Designing a minibinder for a halobacterial ferredoxin

The target is a ferredoxin from Halobacteria: MEFLDYEAIADRGWDLEDADLFAKAADADLAPADHGRLLVEPDESLLEAAENRGFSWPFSCRGGACANCAVYLVEGELSQPANHILSEEHAERGFRLSCNGYPLSEELKVVFNVKHLPELDELRLPPGPFRRAASE

The starting design is an 83-residue minibinder: QLTIEEVMKKANEYESYLFKFIKEQLKKLKKISDKLSELKKQRILSIMYYTMEYYEGDEYDENYDSEKAKEFLKKQIEKILNQ

Co-folded model of the target and the binder:
């Protein structure tokens, strides 16, 4: 899987729908956490694969009940056995849930960290209690 | 697949405003469950269950705003019921 942080797209004034998005990202000398490649094993969700390789992608419920883990699928195919929150219209536009997305193709290109896009408004779980997770 | 009884059991594990609200919604869901598709019922139960898992143990913070979590749940349940 090739991945790209939406924040890097927004910071550069790029468009999520640009046809050369990943080519531009490769030429931009981005940090490894912002643009890179990782192997997704058949039994890993995209979120699990990123975590197992040391990346910190956004998530909340891990159960397909919110869009906090959402990604935009640019290339490839995913199964989503647990999707309780994204509509068919969201999926047709390319949105998927990384916490319950499993690869169906050998090649994937995804933009992660898309949860604040207007299309996903009202689908985010509110943050939990303030300051609880800091102790590890 | 989740059942109403399984989700109710989880909702009874804590005394919180959010979990009390979810128990009330489960009672309403039980009254209409015979008229819902299995798909709609599973979506509603799953959203309740995973919302509780997300906030489980976090309810002890006085700054926690359960009203936003209730608003999220109300909105998603209404969307599913109106599909």

All structures and binding effects described here are inferred by computation, not observed in experiments.

Trial 1. With asparagine 63 to histidine, the binder is predicted to hold the target about as firmly as the starting design does. Neither side chain at this loop position makes lasting contact with the target, which probably explains the indifference. The binder's nearby Asp61 picks up a contact with target Phe130, to no evident benefit. The starting design remains the baseline.

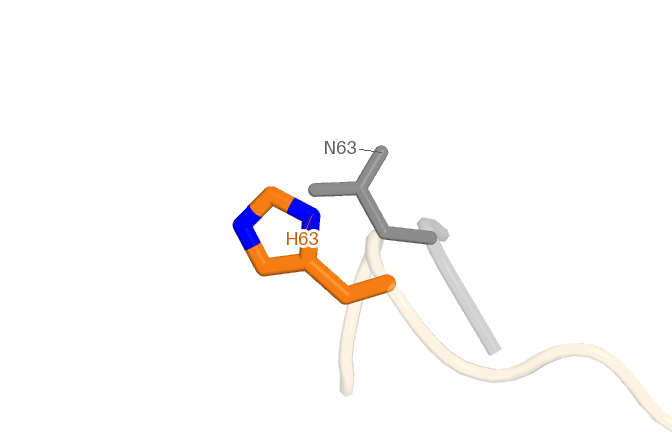
Asparagine 63 to histidine, with the old side chain in gray and the new one in orange; target residues, blue in these close-ups, are too distant to appear here. Only one of the repeated predictions is pictured each time, with dashes for its possible hydrogen bonds; some don't hold up in repeat predictions, and the text doesn't count them.

Trial 2. The mutant combines serine 46 to alanine, asparagine 63 to histidine and phenylalanine 72 to tryptophan; predicted binding is enhanced. In helix 4, Phe72 lies against the target's Leu123, Arg124, Leu125 and Pro126. Trp72 keeps these, reaches Cys66 and Ile85 as well, and hydrogen bonds to the target backbone at Glu122 and Arg124. Its larger ring and polar NH plausibly drive the gain, though it is not tested alone. Ala46 still touches target His84 without the serine's hydrogen bond, and binder Lys75 loses its salt bridge to Glu122. All three substitutions enter the baseline.

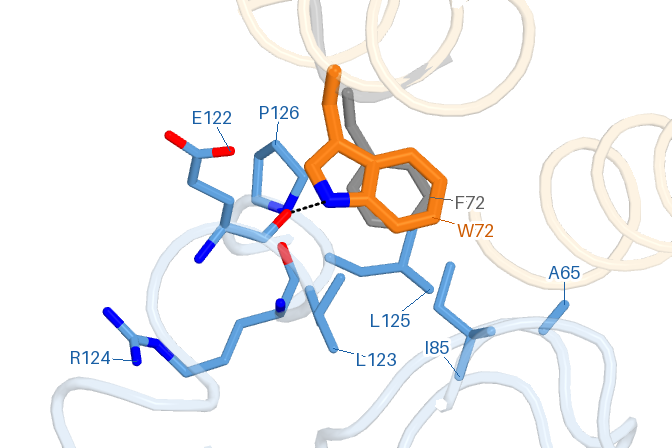
Phenylalanine 72 to tryptophan, with target Ala65, Ile85 and Glu122 through Pro126.

Trial 3. The computed consequence of leucine 39 to glutamate and glutamine 76 to asparagine is strengthened binding. Position 39, in helix 3, stays clear of the target. Asn76, in helix 4, does what the glutamine did, resting on target Ile85 and hydrogen bonding to the Glu122 backbone. Meanwhile, binder Arg43 gains a hydrogen bond to the backbone of target His84, so the shorter amide may let the helices settle differently. Both substitutions are carried forward.

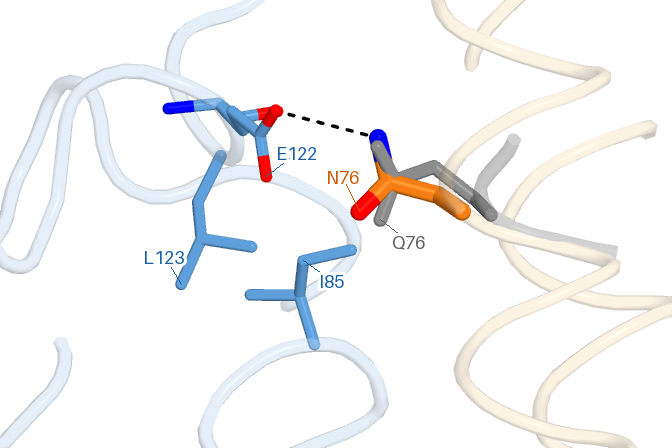
Glutamine 76 to asparagine, with target Ile85, Glu122 and Leu123.

Trial 4. With isoleucine 47 to leucine, tyrosine 55 to phenylalanine and tyrosine 64 to asparagine, the modeled binder appears to bind less tightly. Leu47 actually touches more of the target, adding His84 and Ile85 to Ala65. But Phe55 lacks the hydroxyl that bonds Tyr55 to the backbone of target Pro126, and Asn64 gives up the tyrosine's contact with Pro129. Either loss could outweigh the extra packing. The baseline stands.

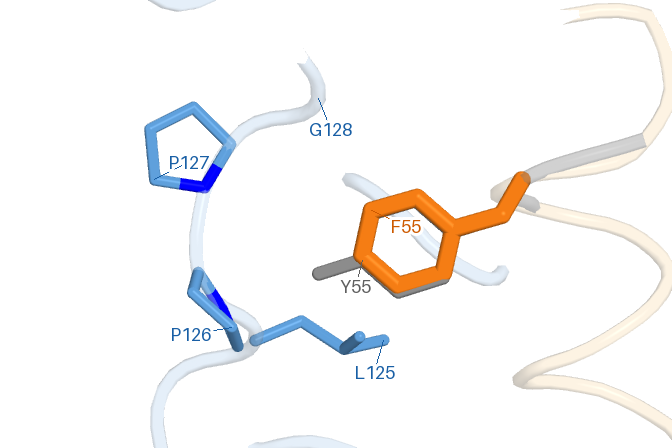
Tyrosine 55 to phenylalanine, with target Leu125 through Gly128.

Trial 5. The modeling suggests that arginine 43 to methionine with alanine 69 to glycine greatly loosens binding relative to the baseline. The binder can no longer be placed reliably, so the new contacts are unknown. Methionine cannot reproduce Arg43's side-chain hydrogen bond to the backbone of target His84. Ala69 only grazes target Pro126, but glycine there could destabilize helix 4. Neither substitution is kept.

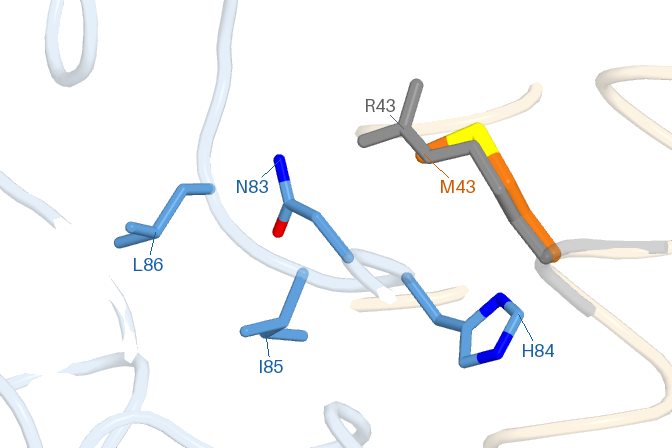
Arginine 43 to methionine, with target Asn83 through Leu86.

Trial 6. What happens to predicted binding with tyrosine 55 to histidine, lysine 68 to arginine and asparagine 76 to threonine is that it drops sharply. No dependable arrangement of the complex emerges. All three original residues touch the target: Tyr55 bonds to the Pro126 backbone, Lys68 leans on that proline, and Asn76 bonds to the Glu122 backbone. The shorter histidine and threonine may fail to reach those partners, but the blame cannot be divided. The baseline is unchanged.

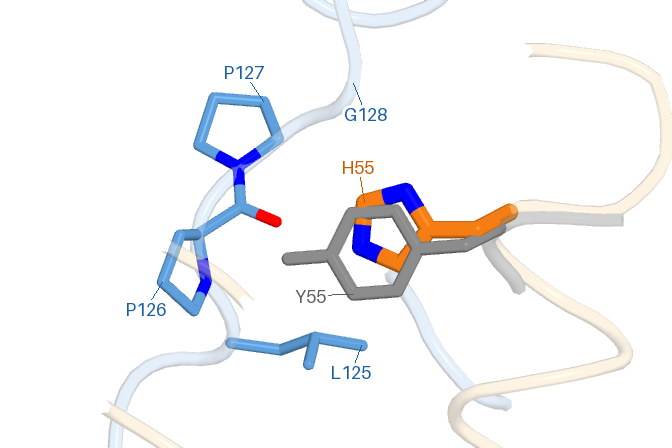
Tyrosine 55 to histidine, with target Leu125 through Gly128.

Trial 7. With arginine 43 to threonine, tyrosine 55 to valine and alanine 69 to phenylalanine, the binder is expected to hold the target far less firmly. Its position again becomes uncertain. The short, branched replacements at 43 and 55 are poorly suited to reaching the target backbone at His84 and Pro126, and Phe69 may crowd the space beside that proline. The variant is dropped.

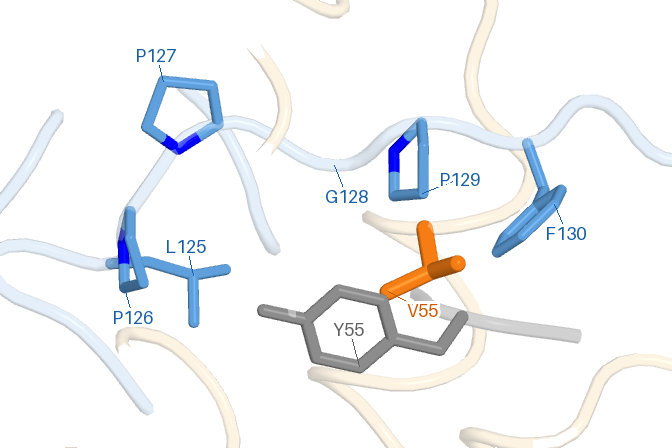
Tyrosine 55 to valine, with target Leu125 through Phe130.

Trial 8. The mutant carries only tyrosine 50 to isoleucine; computed binding is enhanced. In helix 3, Tyr50 rests on target Gly63 and Ala65, and Ile50 keeps both while adding Cys61. Binder Tyr54 now reaches Cys61 too, and Ile47 touches target His84, although Asp58 lets go of Pro129. A compact hydrophobic side chain seems to fit this loop of small residues better than a long aromatic one. Ile50 joins the baseline, and here the credit belongs to one substitution.

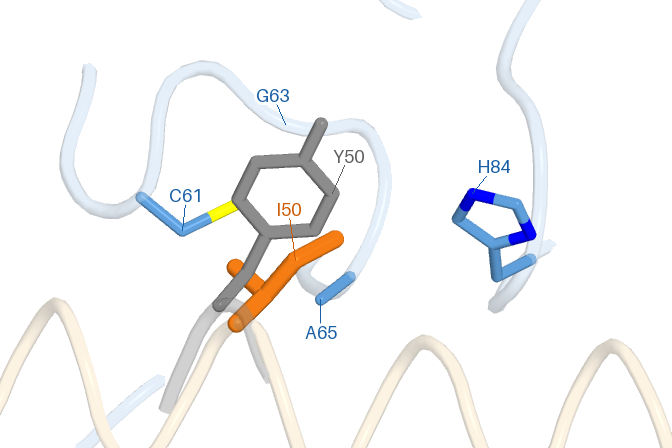
Tyrosine 50 to isoleucine, with target Cys61, Gly63, Ala65 and His84.

Trial 9. The predicted consequence of alanine 46 to serine, isoleucine 50 to leucine and glutamate 56 to glycine is weakened binding. Leu50 keeps target Gly63 and Ala65 but misses Cys61, as does binder Tyr54, hinting that isoleucine's particular branching matters. Ser46 touches target His84 without recovering its original hydrogen bond, and Gly56 loses the glutamate's faint contact with Pro129 and Phe130. The baseline stays.

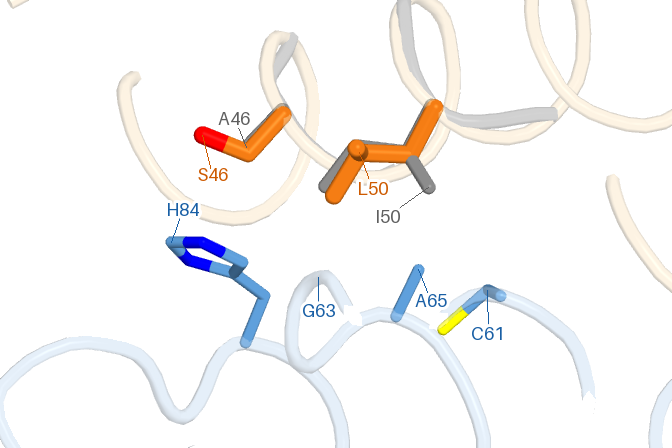
Isoleucine 50 to leucine and alanine 46 to serine, with target Cys61, Gly63, Ala65 and His84.

Trial 10. With arginine 43 to tyrosine, glutamate 56 to aspartate and glutamate 62 to glutamine, the binder appears in the prediction to bind much less tightly. There is no trustworthy placement to inspect. The two loop substitutions are conservative and affect residues with little or no target contact. Suspicion therefore falls on the loss of Arg43, whose flexible, charged reach toward target His84 a rigid ring would struggle to copy. None is retained.

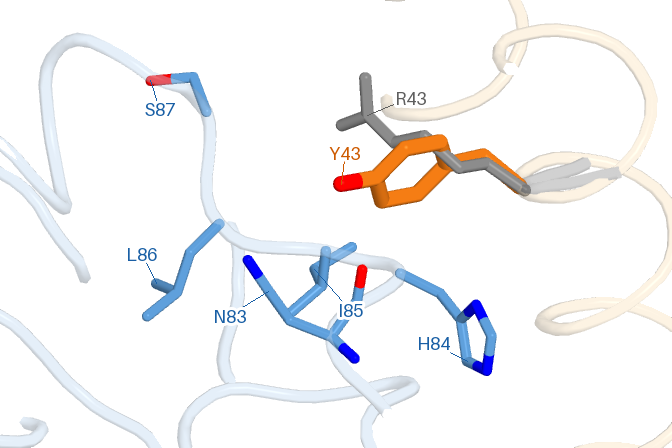
Arginine 43 to tyrosine, laid onto the baseline's pose, with target Asn83 through Ser87.

Trial 11. The calculations suggest that isoleucine 47 to histidine, tyrosine 54 to phenylalanine and tyrosine 64 to arginine together loosen binding severely. The binder finds no convincing position. In the baseline, Ile47 covers target Ala65 and His84, Tyr54 spans Ser60, Cys61, Leu125 and Gly128, and Tyr64 lies on Pro129. Polar replacements at 47 and 64 could spoil this packing, and the hydroxyl at 54 may matter too. The baseline holds.

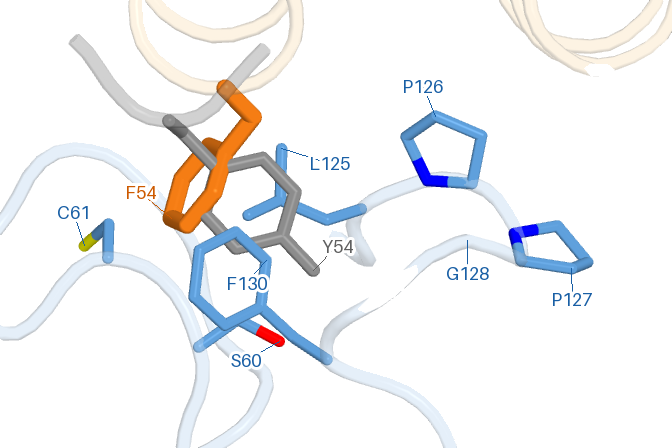
Tyrosine 54 to phenylalanine, with target Ser60, Cys61, Leu125 through Gly128, and Phe130.

Trial 12. With arginine 43 to lysine and glutamate 56 to isoleucine, predicted binding goes steeply down. Lys43 still touches target His84 but makes no hydrogen bond to its backbone, and binder Ile47 slips off the same histidine. Ile56 skims target Pro129 and Phe130 just as the glutamate did. Positive charge at 43 seems insufficient without the reach and geometry of arginine's guanidinium group. Both substitutions are discarded.

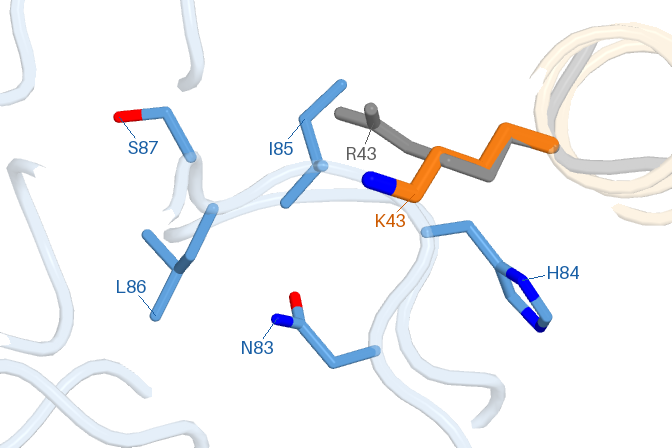
Arginine 43 to lysine, with target Asn83 through Ser87.

Trial 13. With methionine 48 to tyrosine and lysine 79 to asparagine, the binder is computed to hold the target more firmly. The contacts do not explain why. Position 48, in helix 3, makes no lasting target contact with either residue. In helix 4, Asn79 trades the lysine's salt bridge with target Glu122 for a glancing touch, and binder Tyr54 loses target Cys61. That salt bridge appears dispensable, and the pair enters the baseline.

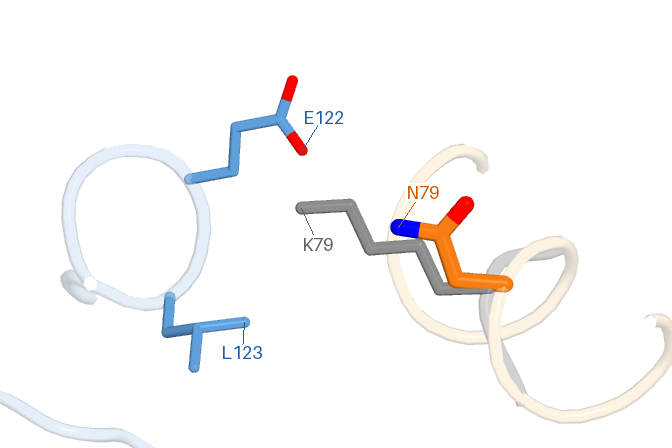
Lysine 79 to asparagine, with target Glu122 and Leu123.

Trial 14. The mutant has lysine 20 to leucine, glycine 57 to proline and alanine 69 to valine; modeled binding is enhanced. Val69 sits against target Pro126, which alanine only brushed, so a little more hydrophobic bulk may fill a gap. Pro57 grazes target Arg131 instead of Pro129 and could stiffen the binder's loop, while Leu20, in helix 2, is away from the interface. Binder Tyr54 gains a hydrogen bond to target Glu136, and Tyr55 shifts its packing from Pro126 to Pro129. All three substitutions are carried forward.

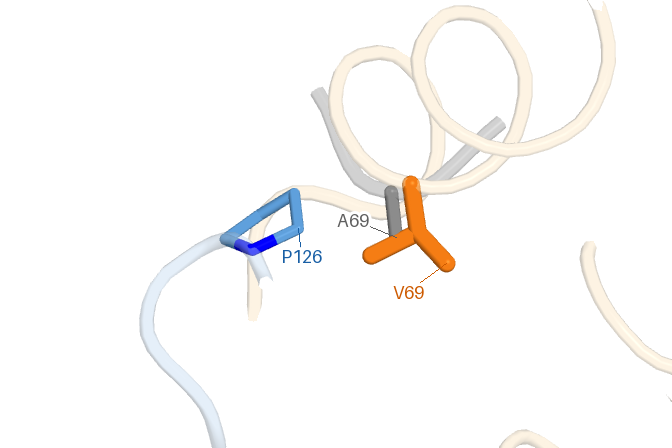
Alanine 69 to valine, with target Pro126.

Trial 15. The expected consequence of tyrosine 55 to phenylalanine, lysine 68 to tryptophan and glutamine 83 to threonine is greatly weakened binding. Phe55 again forfeits the hydrogen bond to the target's Pro126 backbone, and binder Glu53 and Tyr54 lose their hold on target Arg132. Trp68 touches Pro126 as the lysine did, and Thr83 loses only a marginal contact with Ser87. The missing hydroxyl is a plausible culprit, though never isolated. The baseline is kept.

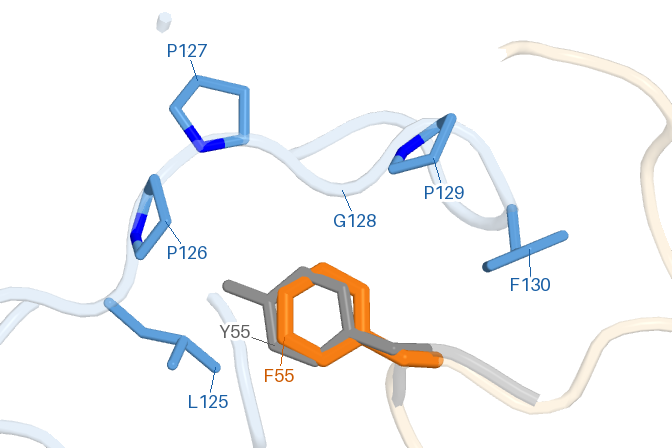
Tyrosine 55 to phenylalanine, with target Leu125 through Phe130.

Trial 16. With asparagine 79 to serine, the modeled binder appears to bind about as tightly. The asparagine's light touch on target Glu122 disappears, as does the hydrogen bond from binder Tyr54 to target Glu136. Neither seems to contribute much, and Asn79 stays in the baseline.

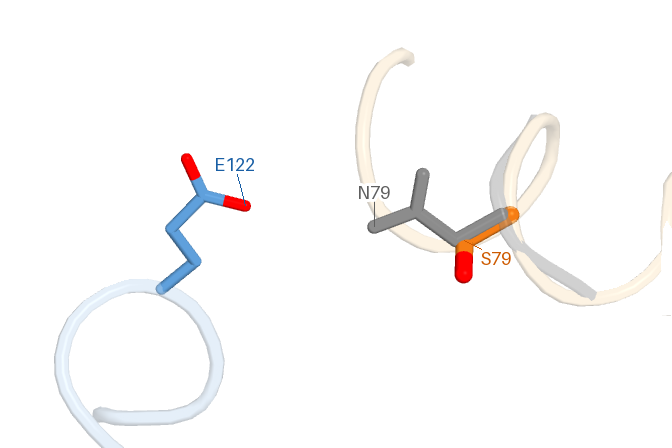
Asparagine 79 to serine, with target Glu122.

Trial 17. The modeled complex suggests that arginine 43 to lysine with isoleucine 80 to glutamine loosens binding drastically. Lys43 once more touches target His84 without bonding to its backbone. Gln80 forms such a bond where isoleucine made only slight contact, but this does not compensate. Binder Ile47 also loses target Ala65, and the hydrogen bonds from Tyr54 to Glu136 and Glu56 to Arg131 disappear. Neither substitution is adopted.

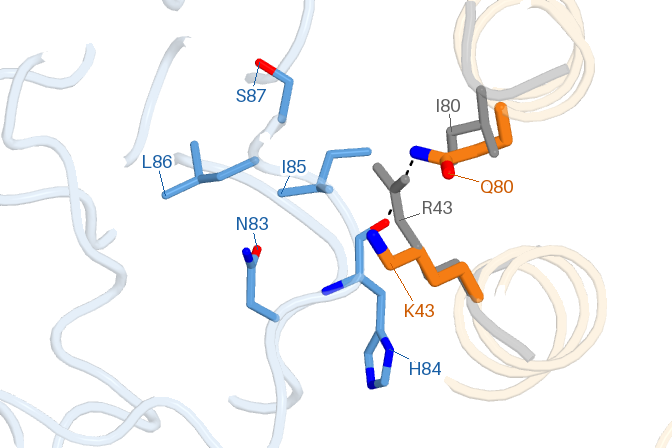
Arginine 43 to lysine and isoleucine 80 to glutamine, with target Asn83 through Ser87.

The best design comes from trial 14 and carries the substitutions of trials 2, 3, 8, 13 and 14. It is predicted to bind far better than the starting design, with a confidently modeled interface.

Its sequence is: QLTIEEVMKKANEYESYLFLFIKEQLKKLKKISDKLSEEKKQRILAIYYITMEYYEPDEYDEHYDSEKVKEWLKKNIENILNQ

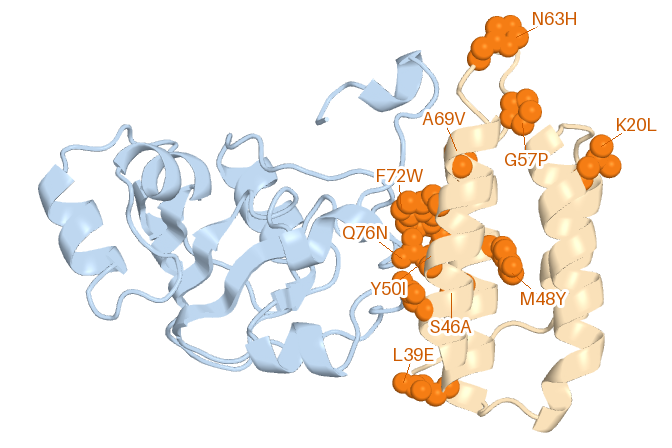
The final complex, with the target in pale blue, the binder in pale orange and side chains that differ from the start as orange spheres.

The predictions favor a binder that combines close packing with hydrogen bonds to the target's exposed backbone. In helix 3, they favor arginine at 43 to engage target His84, alanine at 46 and isoleucine at 47 beside it, and isoleucine at 50 against Cys61, Gly63 and Ala65. Tyrosines suit binder positions 54, 55 and 64, which together cover the target around Cys61 and from Leu125 to Arg132. In the final model, the acidic loop residues Asp58 and Glu62 also pair with target Arg131.

In helix 4, the preferred residues are tryptophan at 72, nestled between target Ile85 and the stretch from Glu122 to Pro126, valine at 69 beside Lys68 against Pro126, and asparagine at 76 bonding to the Glu122 backbone. Lys75 supplies a salt bridge to Glu122 in the final model, while positions 63 and 79 look tolerant.

The predictions argue most consistently against replacing Arg43 or Tyr55, even with the similar lysine or phenylalanine. Every such variant fares worse, though each carries other substitutions too. On thinner evidence, they also discourage a bulky tyrosine at 50, polar replacements at 47 and 64, and either glycine or a large ring at 69.